Researcher: How does a binder hold on to a surface where greasy side chains lie among acidic ones? That is the problem posed by this site on an antibiotic biosynthesis monooxygenase from Pseudomonadota, and our binder is a nanobody.

Target sequence: MTELTNIAFIRALPGKSLELGRELCALVTPTREEEGCIGYEVHQSGDDPDIWFLYENWRSAEDMEAHFDTPHFAAFSERAEMLVEGELTLHRFMRYSDVKVIEARGCAA

Starting nanobody: QVQLVESGGGLVQAGDSLTLSCAASGRTFSIAVMGWFRQHPGKEREFVASIRWLTGSTYYADSVKGRFTISRDDVKNMVYLQMNSLKPEDTAVYYCAAAGYFSIKFREESYKYWGQGTQVTVSS

Folding the sequences together gives this model.
């Protein structure tokens, strides 16, 4: 299974950005405690305070999908229905730096 | 935001095979699960099959397991339902459906986007 980097974008409904930020922050500690979570960071856009950005690193795509079945994500999802414009947008990436290659890379040694 | 269009329905004989297609367009990065449901005449809609968009993990109703196969083409944003060994009791309107990440469940209520349906009729 390949390590996964997820980029998630979420737009708050007008007037709901502060409340969304609190709910996203409440998700951080329990998410970081998941065995498959390598990293999980919440950011607010400096240009548009209604836009929120999550930077996530998972051991595998399966571990990231298991995250959506957790009680803490279910609780977040229930509250987010009235805070979020539409749905989250998820962009999947594989980390390319420090990937071991036959061509001896400095980071992979 | 997401539009779903089914195709491939029709009239076939028992024992035949048929492939349904579902084209997704719009904000497809919001799709976490795609599925097929069917509605028999005079009955409530029932779950047939689903596929998780990122991993390709599949789930099937017991009544179709071993006969039906769901698959995806994430380049074309297509989902397919290959139906083999069709029986008269498979006669139904088949609906393509999609769920977002906030509602990843196999229940009908979790699916927010629906196609118009395509008729499959299996004659004896």
């Amino acid at each position: 299974m390949t390590e996964l980097t997820n980029i998630a974008f979420i737009r708050a409904l007008p007037g709901k950005s502060l409340e969304l930020g609190r709910e996203l922050c409440a998700l951080v500690t329990p998410t970081r405690e998941e065995e498959g979570c390598i990293g999980y960071e919440v950011h607010q856009s400096g240009d548009d305070p209604d836009i929120w950005f999550l930077y996530e690193n998972w051991r595998s795509a399966e571990d990231m999908e298991a995250h959506f079945d957790t009680p803490h994500f279910a609780a977040f999802s229930e509250r987010a229905e009235m805070l979020v414009e539409g749905e989250l947008t998820l962009h999947r990436f594989m980390r390319y730096s420090d990937v071991k290659v036959i061509e001896a890379r400095g980071c992979a040694a | 935001q997401v539009q779903l269009v089914e195709s491939g329905g029709g009239l076939v004989q028992a024992g035949d095979s048929l492939t349904l297609s579902c084209a997704a367009s719009g904000r497809t990065f919001s799709i976490a699960v795609m599925g097929w449901f069917r509605q028999h005449p005079g009955k409530e809609r029932e779950f047939v099959a689903s596929i998780r968009w990122l991993t390709g993990s599949t789930y099937y109703a017991d009544s179709v397991k071993g006969r039906f196969t769901i698959s995806r083409d994430d380049v074309k944003n297509m989902v397919y339902l290959q139906m083999n060994s069709l029986k008269p009791e498979d006669t139904a309107v088949y609906y393509c459906a999609a769920a977002g990440y906030f509602s990843i469940k196999f229940r009908e209520e979790s699916y927010k986007y629906w196609g118009q349906g395509t008729q499959v009729t299996v004659s004896s």

Numbering is sequential along each chain. Where does the nanobody sit?

Modeller: The structures and effects on binding are all computed, so treat them as plausible estimates and not as measurements. The nanobody spans a helical stretch of the target and a neighbouring strand. Its CDR1 loop lies along the strand, CDR2 meets the helix carrying the target's Glu65, and CDR3 puts aromatic rings against hydrophobic residues in between.

Researcher: With that as the working design, the first candidate has isoleucine in place of Tyr101, in CDR3. What happens?

Modeller: It is predicted to impair binding severely. The tyrosine rests against the target's Phe68, Leu88 and Leu90, and with isoleucine no reliable binding arrangement emerges. A short, branched side chain probably cannot cover that patch as a ring does.

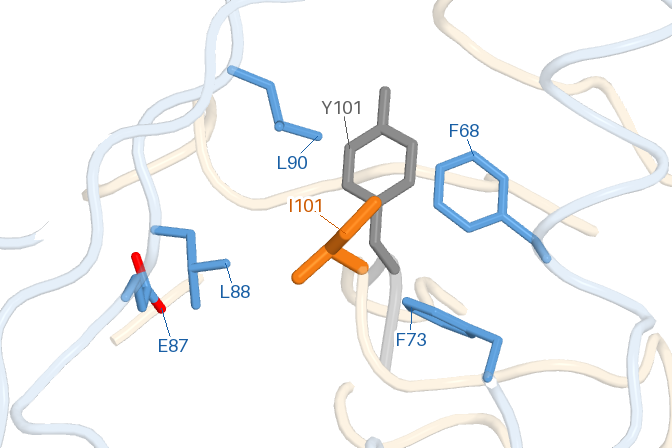
Isoleucine in place of Tyr101 near Phe68, Leu88 and Leu90, with the old side chain gray, the new one orange and target residues blue. Only one of the repeated predictions is pictured each time, with dashes for its possible hydrogen bonds; only those that persist from model to model count as bonds in the text.

Researcher: What about tryptophan in place of Phe29, in CDR1, with valine in place of Phe102, in CDR3?

Modeller: Expect a much weaker binder, with no dependable pose. Phe29 makes a backbone hydrogen bond with the target's Leu90 and touches His91. Phe102 nestles among the target's Phe73, Phe76, Ala80, Val84 and Leu88. Valine may underfill that hollow, though either mutation could be responsible.

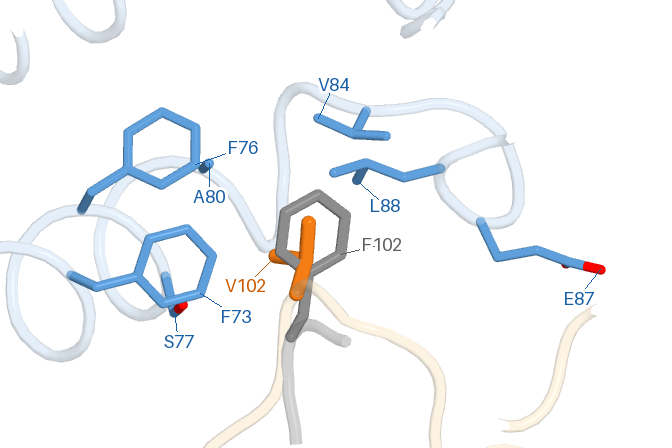
Valine in place of Phe102, with target Phe73, Phe76, Val84 and Leu88.

Researcher: And glutamine in place of Thr55, in CDR2?

Modeller: This is predicted to impair binding greatly. Threonine fits against the target's Ala61, Glu62 and Glu65, hydrogen bonding to the last. Glutamine is also polar, but perhaps too long here, and the complex becomes uncertain.

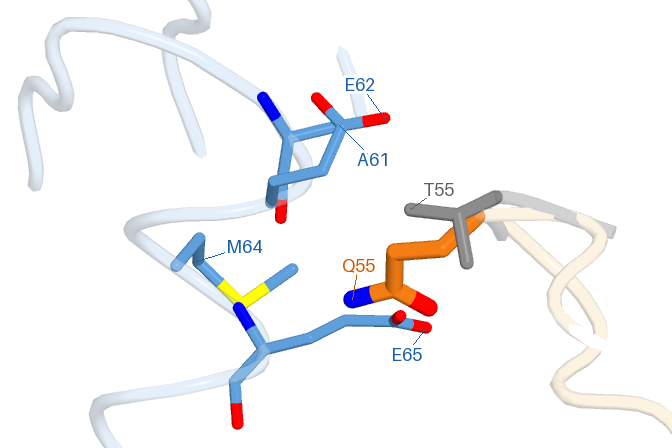
Glutamine in place of Thr55, overlaid on the earlier pose beside target Ala61, Glu62 and Glu65.

Researcher: Take tryptophan in place of both Arg27 and Phe102, with leucine in place of both Gly100 and Tyr101.

Modeller: That candidate is expected to be a far weaker binder and has no trustworthy pose. It removes the CDR1 arginine's hydrogen bond to the target's Thr89, adds bulk where glycine grazes Glu87, and alters both rings on the hydrophobic patch. The blame cannot be divided.

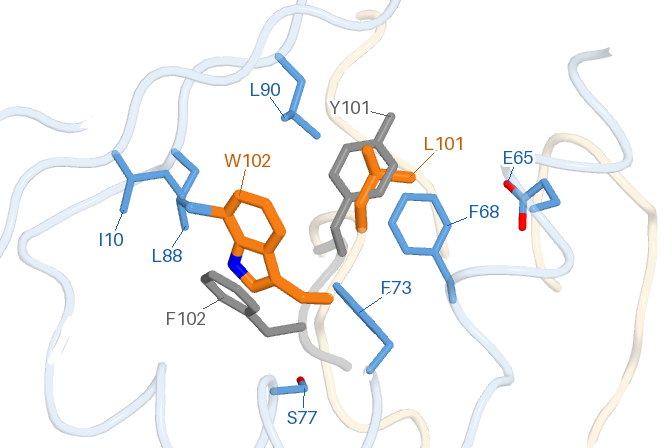
Tryptophan in place of Phe102 and leucine in place of Tyr101, with target Phe68, Phe73, Leu88 and Leu90.

Researcher: How about asparagine in place of Arg52, isoleucine in place of Leu54, lysine in place of Gly100 and histidine in place of Tyr101?

Modeller: Together they are predicted to impair binding badly, leaving the placement unresolved. In CDR2, Arg52 forms a salt bridge with the target's Asp69, and Leu54 leans on Met64 and Arg92. Asparagine lacks the charge and histidine is more polar than tyrosine, so there are several possible causes.

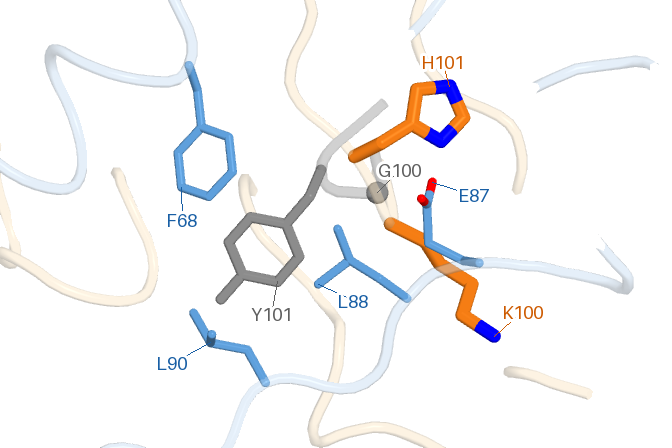
Histidine in place of Tyr101 and lysine in place of Gly100, overlaid on the earlier pose near target Phe68, Glu87 and Leu90.

Researcher: What of leucine in place of Phe29, with arginine in place of Ile104, in CDR3?

Modeller: The pair is predicted to improve binding and becomes the working design. Leucine preserves the contacts with the target's Leu90 and His91. Arginine still lies against Phe68, as isoleucine did, and adds a salt bridge to Glu65, which the binder's Leu54 now touches too. A long chain with a charged tip plausibly suits this mixed surface, although neither mutation is tested alone.

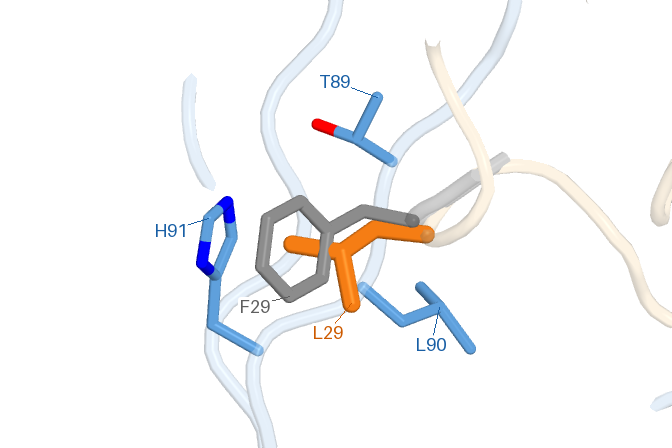
Leucine in place of Phe29, beside target Thr89, Leu90 and His91.

Researcher: From there, methionine in place of Leu29 and glutamine in place of Phe102?

Modeller: A weaker binder is expected, and it docks differently. Residue 29 loses its backbone bond to the target's Leu90 and moves to Glu81 and Leu88. Glutamine sits by Thr70, Pro71 and Ala74, outside the hollow, which presumably has little to offer an amide.

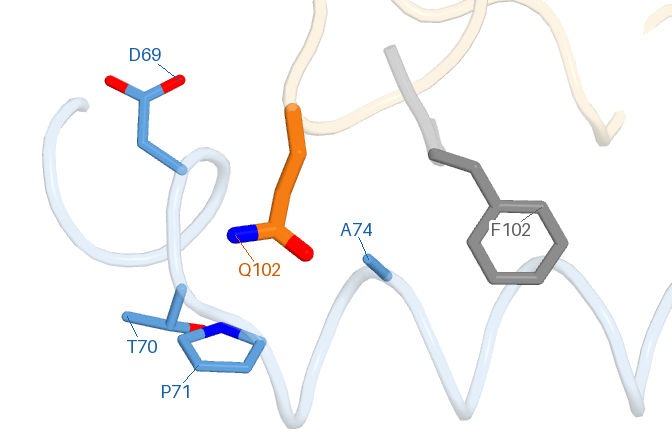
Glutamine in place of Phe102 near target Thr70, Pro71 and Ala74, with the old binder overlaid on the new pose.

Researcher: Consider isoleucine in place of Leu29, asparagine in place of Arg52, phenylalanine in place of Leu54 and proline in place of Ser103.

Modeller: These are predicted to impair binding heavily, and no convincing complex forms. The charge facing the target's Asp69 goes, and a ring must fit where leucine meets Met64 and Arg92. Proline may also distort CDR3, where serine only brushes Glu81.

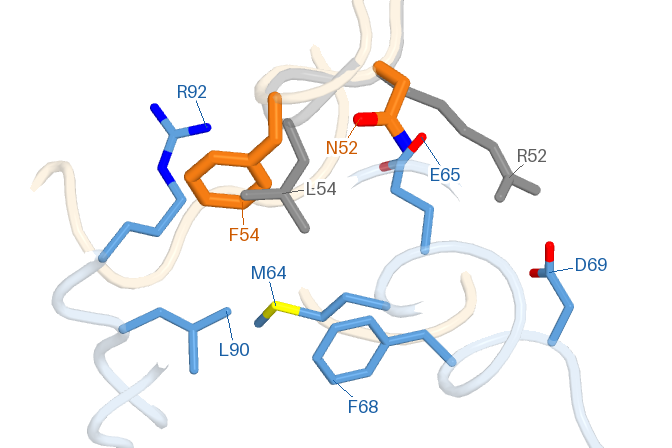
Phenylalanine in place of Leu54 and asparagine in place of Arg52, overlaid on the earlier pose near target Met64, Asp69 and Arg92.

Researcher: Suppose we have arginine in place of both Ser57 and Tyr101.

Modeller: It is expected to be a much weaker binder, without a settled pose. Ser57, in CDR2, just skims the target's Glu65, so a positive charge might seem useful. But the other arginine puts charge on the greasy patch around Phe68, which is the likelier problem.

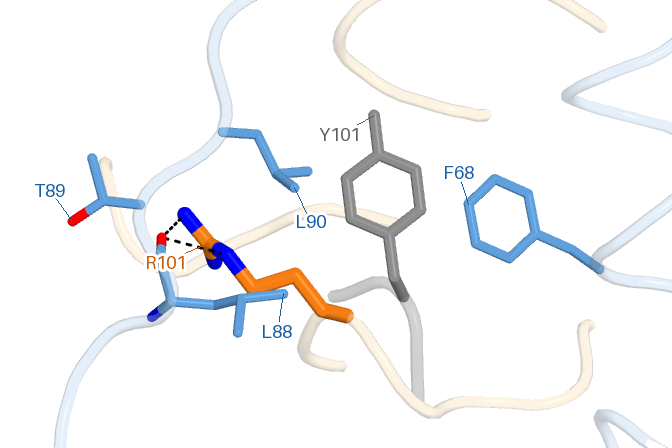
Arginine in place of Tyr101, with target Phe68, Leu88 and Leu90.

Researcher: And methionine in place of Leu29, with proline in place of Ser30?

Modeller: They are predicted to impair binding sharply, and the docking is unreliable. Ser30 touches the target's Glu87 and hydrogen bonds to the backbone of Leu88. Proline has no hydroxyl or backbone NH to offer and could upset the strand pairing, though methionine may contribute.

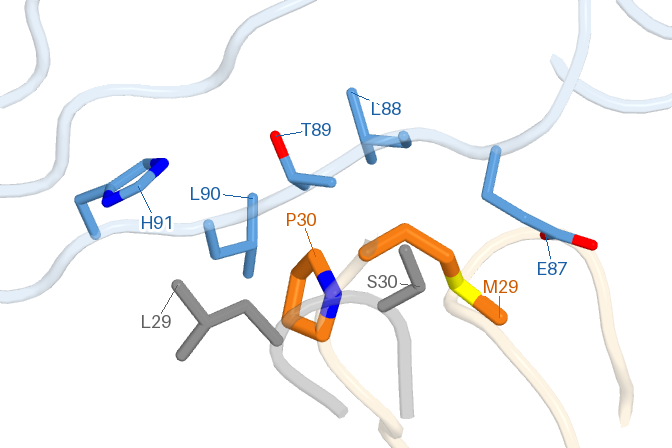
Methionine in place of Leu29 and proline in place of Ser30, overlaid on the earlier pose along target Glu87 to His91.

Researcher: What does arginine in place of Ala99, in CDR3, do?

Modeller: It is predicted to leave binding about the same, and is not kept. Neither side chain makes steady contact with the target. The binder's Arg104 lets go of Glu65 and Phe68, at no evident cost.

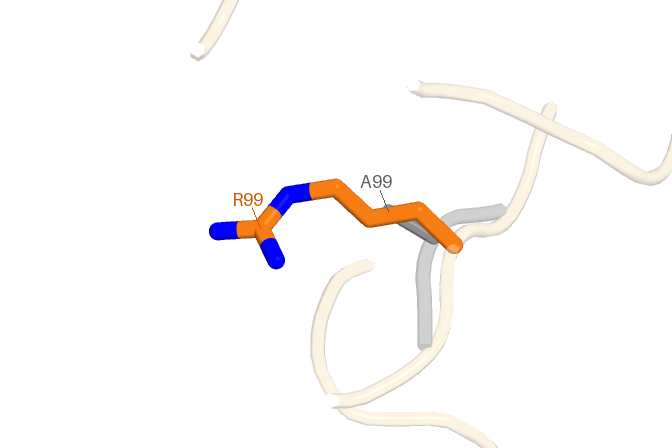
Arginine in place of Ala99, with no target residue close enough to draw.

Researcher: Now asparagine in place of Leu29, alanine in place of Val33, arginine in place of Ser103 and glycine in place of Lys105?

Modeller: This candidate is expected to be a stronger binder and takes over as the working design. Asparagine keeps the backbone bond to the target's Leu90, touches Thr89 and hydrogen bonds to His91. Arg103 forms a salt bridge with Glu81, which serine hardly reached. Positions 33 and 105 stay off the target, and the binder's Tyr101 loses touch with Leu88. The new polar pairings may explain the gain, but neither is isolated.

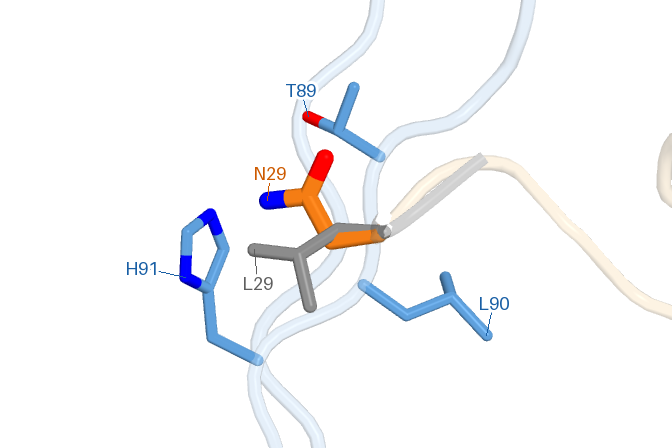
Asparagine in place of Leu29, beside target Thr89, Leu90 and His91.

Researcher: How does serine in place of Leu54 fare?

Modeller: It is predicted to impair binding greatly. Leucine spans the target's Ala61, Met64, Glu65 and Arg92, whereas serine reaches only Glu65. Its new hydrogen bond there apparently cannot repay the lost packing.

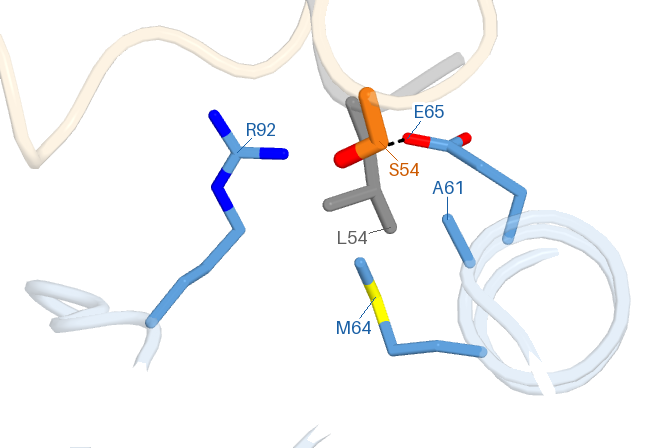
Serine in place of Leu54, with target Ala61, Met64, Glu65 and Arg92.

Researcher: Take lysine in place of Ser30, serine in place of Gly100, phenylalanine in place of Tyr101 and histidine in place of Phe102.

Modeller: Expect a far weaker binder, with no credible pose. The first two enlarge residues beside the target's Glu87, the third removes a hydroxyl, and the fourth brings polarity to the hydrophobic hollow. Both positions on the hydrophobic patch stay aromatic, yet that does not rescue this combination.

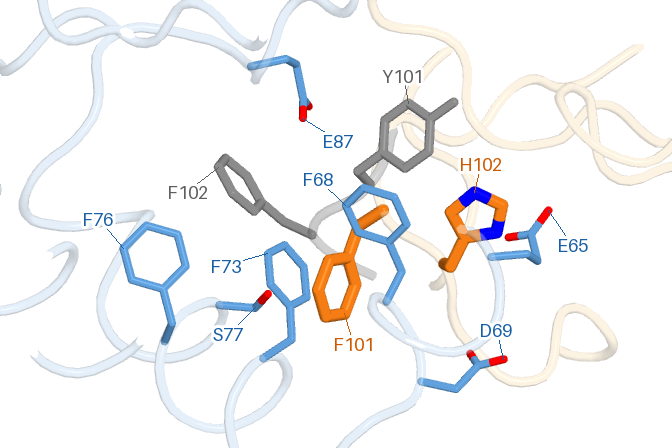
Histidine in place of Phe102 and phenylalanine in place of Tyr101, overlaid on the earlier pose near target Phe68, Phe73 and Phe76.

Researcher: What about leucine in place of both Gly100 and Arg104?

Modeller: That is predicted to impair binding severely. Leu100 lies against the target's Glu87 and Leu104 against Phe68, but the arginine's salt bridges to Glu65 and Asp69 disappear. The binder's Asn29 also loses its backbone bond to Leu90, suggesting that the disturbance spreads to the strand.

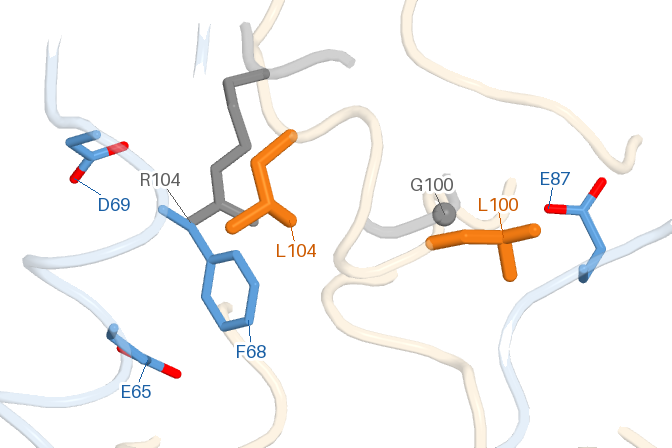
Leucine in place of Arg104 and Gly100, with target Glu65, Phe68, Asp69 and Glu87.

Researcher: And tyrosine in place of Arg27, with histidine in place of Arg52?

Modeller: A much weaker binder is expected. Arg27 only grazes the target in the working design, and tyrosine makes no steady contact. His52 hydrogen bonds to the target's Glu65 but gives up the salt bridge to Asp69, probably the costlier change.

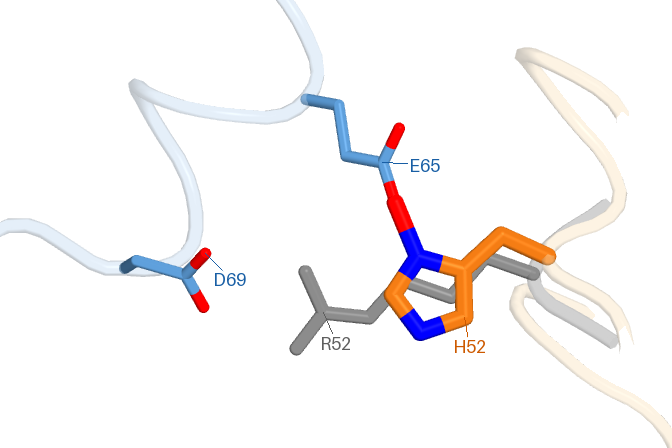
Histidine in place of Arg52, with target Glu65 and Asp69.

Researcher: Isoleucine in place of Phe106, in CDR3?

Modeller: Binding is predicted to be essentially unchanged, so the working design stays. Neither residue has a lasting contact with the target.

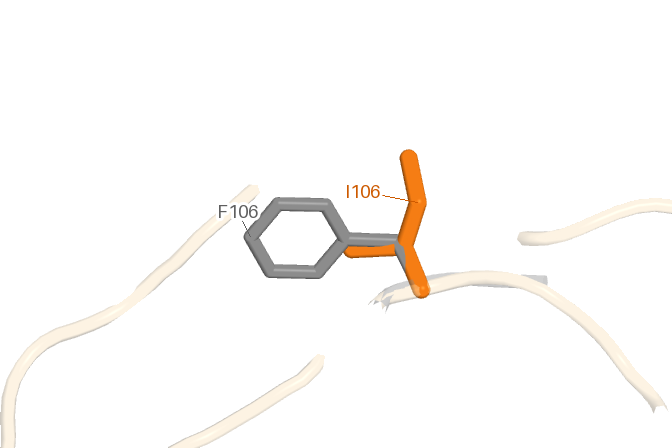
Isoleucine in place of Phe106, with no target residue within drawing range.

Researcher: What about arginine in place of Gly105?

Modeller: It is predicted to impair binding. Glycine makes no steady contact, and arginine scarcely reaches the target's Asp69. The binder's Arg104 loses its salt bridges to Glu65 and Asp69, while Arg52 gains one to Glu65. The loop may be rearranging to accommodate the larger residue.

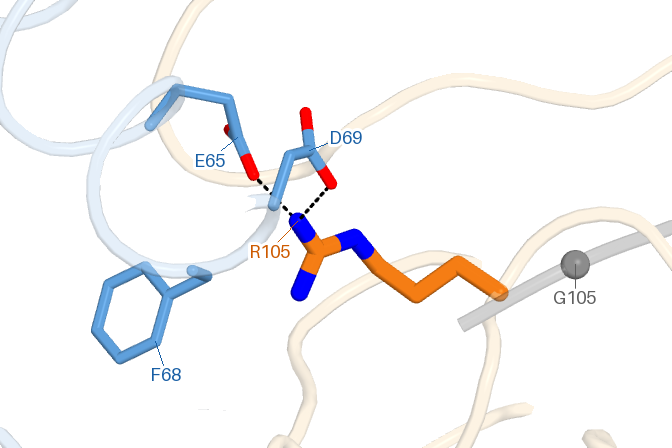
Arginine in place of Gly105, near target Glu65, Phe68 and Asp69.

Researcher: And arginine in place of Ala99, on the present working design?

Modeller: Here it is expected to give a stronger binder, and it is kept. Arg99 still stays off the target, but the binder's Arg52 gains a salt bridge to Glu65, and Thr55 gains hydrogen bonds to it. Arg104 loses its salt bridges, as in the previous candidate, so that loss alone does not decide the outcome. The benefit seems indirect and dependent on the surrounding sequence.

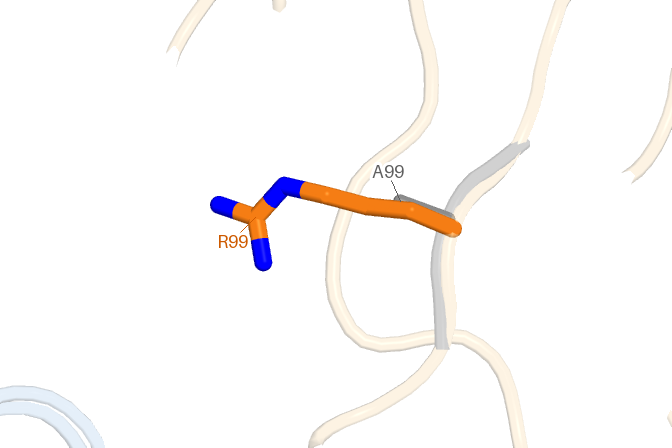
Arginine in place of Ala99, with no target residue near enough to show.

Researcher: Which design is best overall?

Modeller: That last one, which is expected to be a far stronger binder than the start and has a confidently modelled interface. It carries Asn29, Ala33, Arg99, Arg103, Arg104 and Gly105.

Final nanobody: QVQLVESGGGLVQAGDSLTLSCAASGRTNSIAAMGWFRQHPGKEREFVASIRWLTGSTYYADSVKGRFTISRDDVKNMVYLQMNSLKPEDTAVYYCAARGYFRRGFREESYKYWGQGTQVTVSS

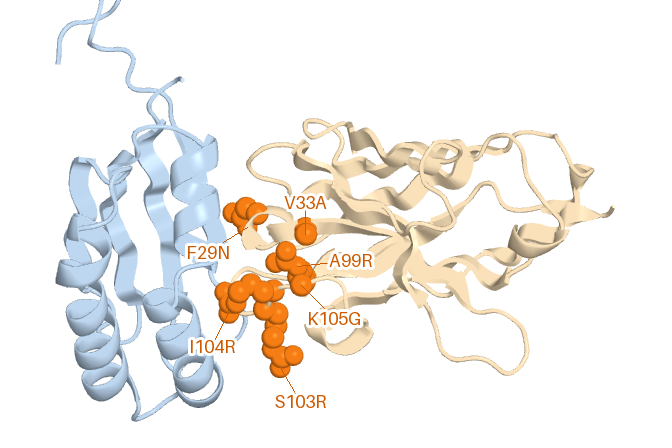
The final complex, with the target pale blue, the binder pale orange and side chains that differ from the start as orange spheres.

Researcher: So what does this target want from a binder?

Modeller: The predictions favor a hydrophobic centre with polar and positive partners around it. In the centre, keep Tyr101 on the target's Phe68, Leu88 and Leu90, and Phe102 in the hollow by Phe73 and Val84, although Phe102 is only ever replaced alongside other mutations. Against the helix, they favor Leu54 for packing and compact Thr55 for hydrogen bonding to Glu65. Position 29 should preserve the backbone bond to Leu90, with asparagine also engaging His91.

At the rim, Arg52 pairs with the target's Glu65 and Asp69, Arg103 with Glu81, and Lys112 with Glu87, while Arg104 ends up hydrogen bonding to Ser77 and the backbone of Phe68. Avoid shrinking the central side chains or making them more polar, lengthening residue 55, and putting proline in the contact loops. Even on this acidic surface, an added arginine is predicted to help only in the right setting.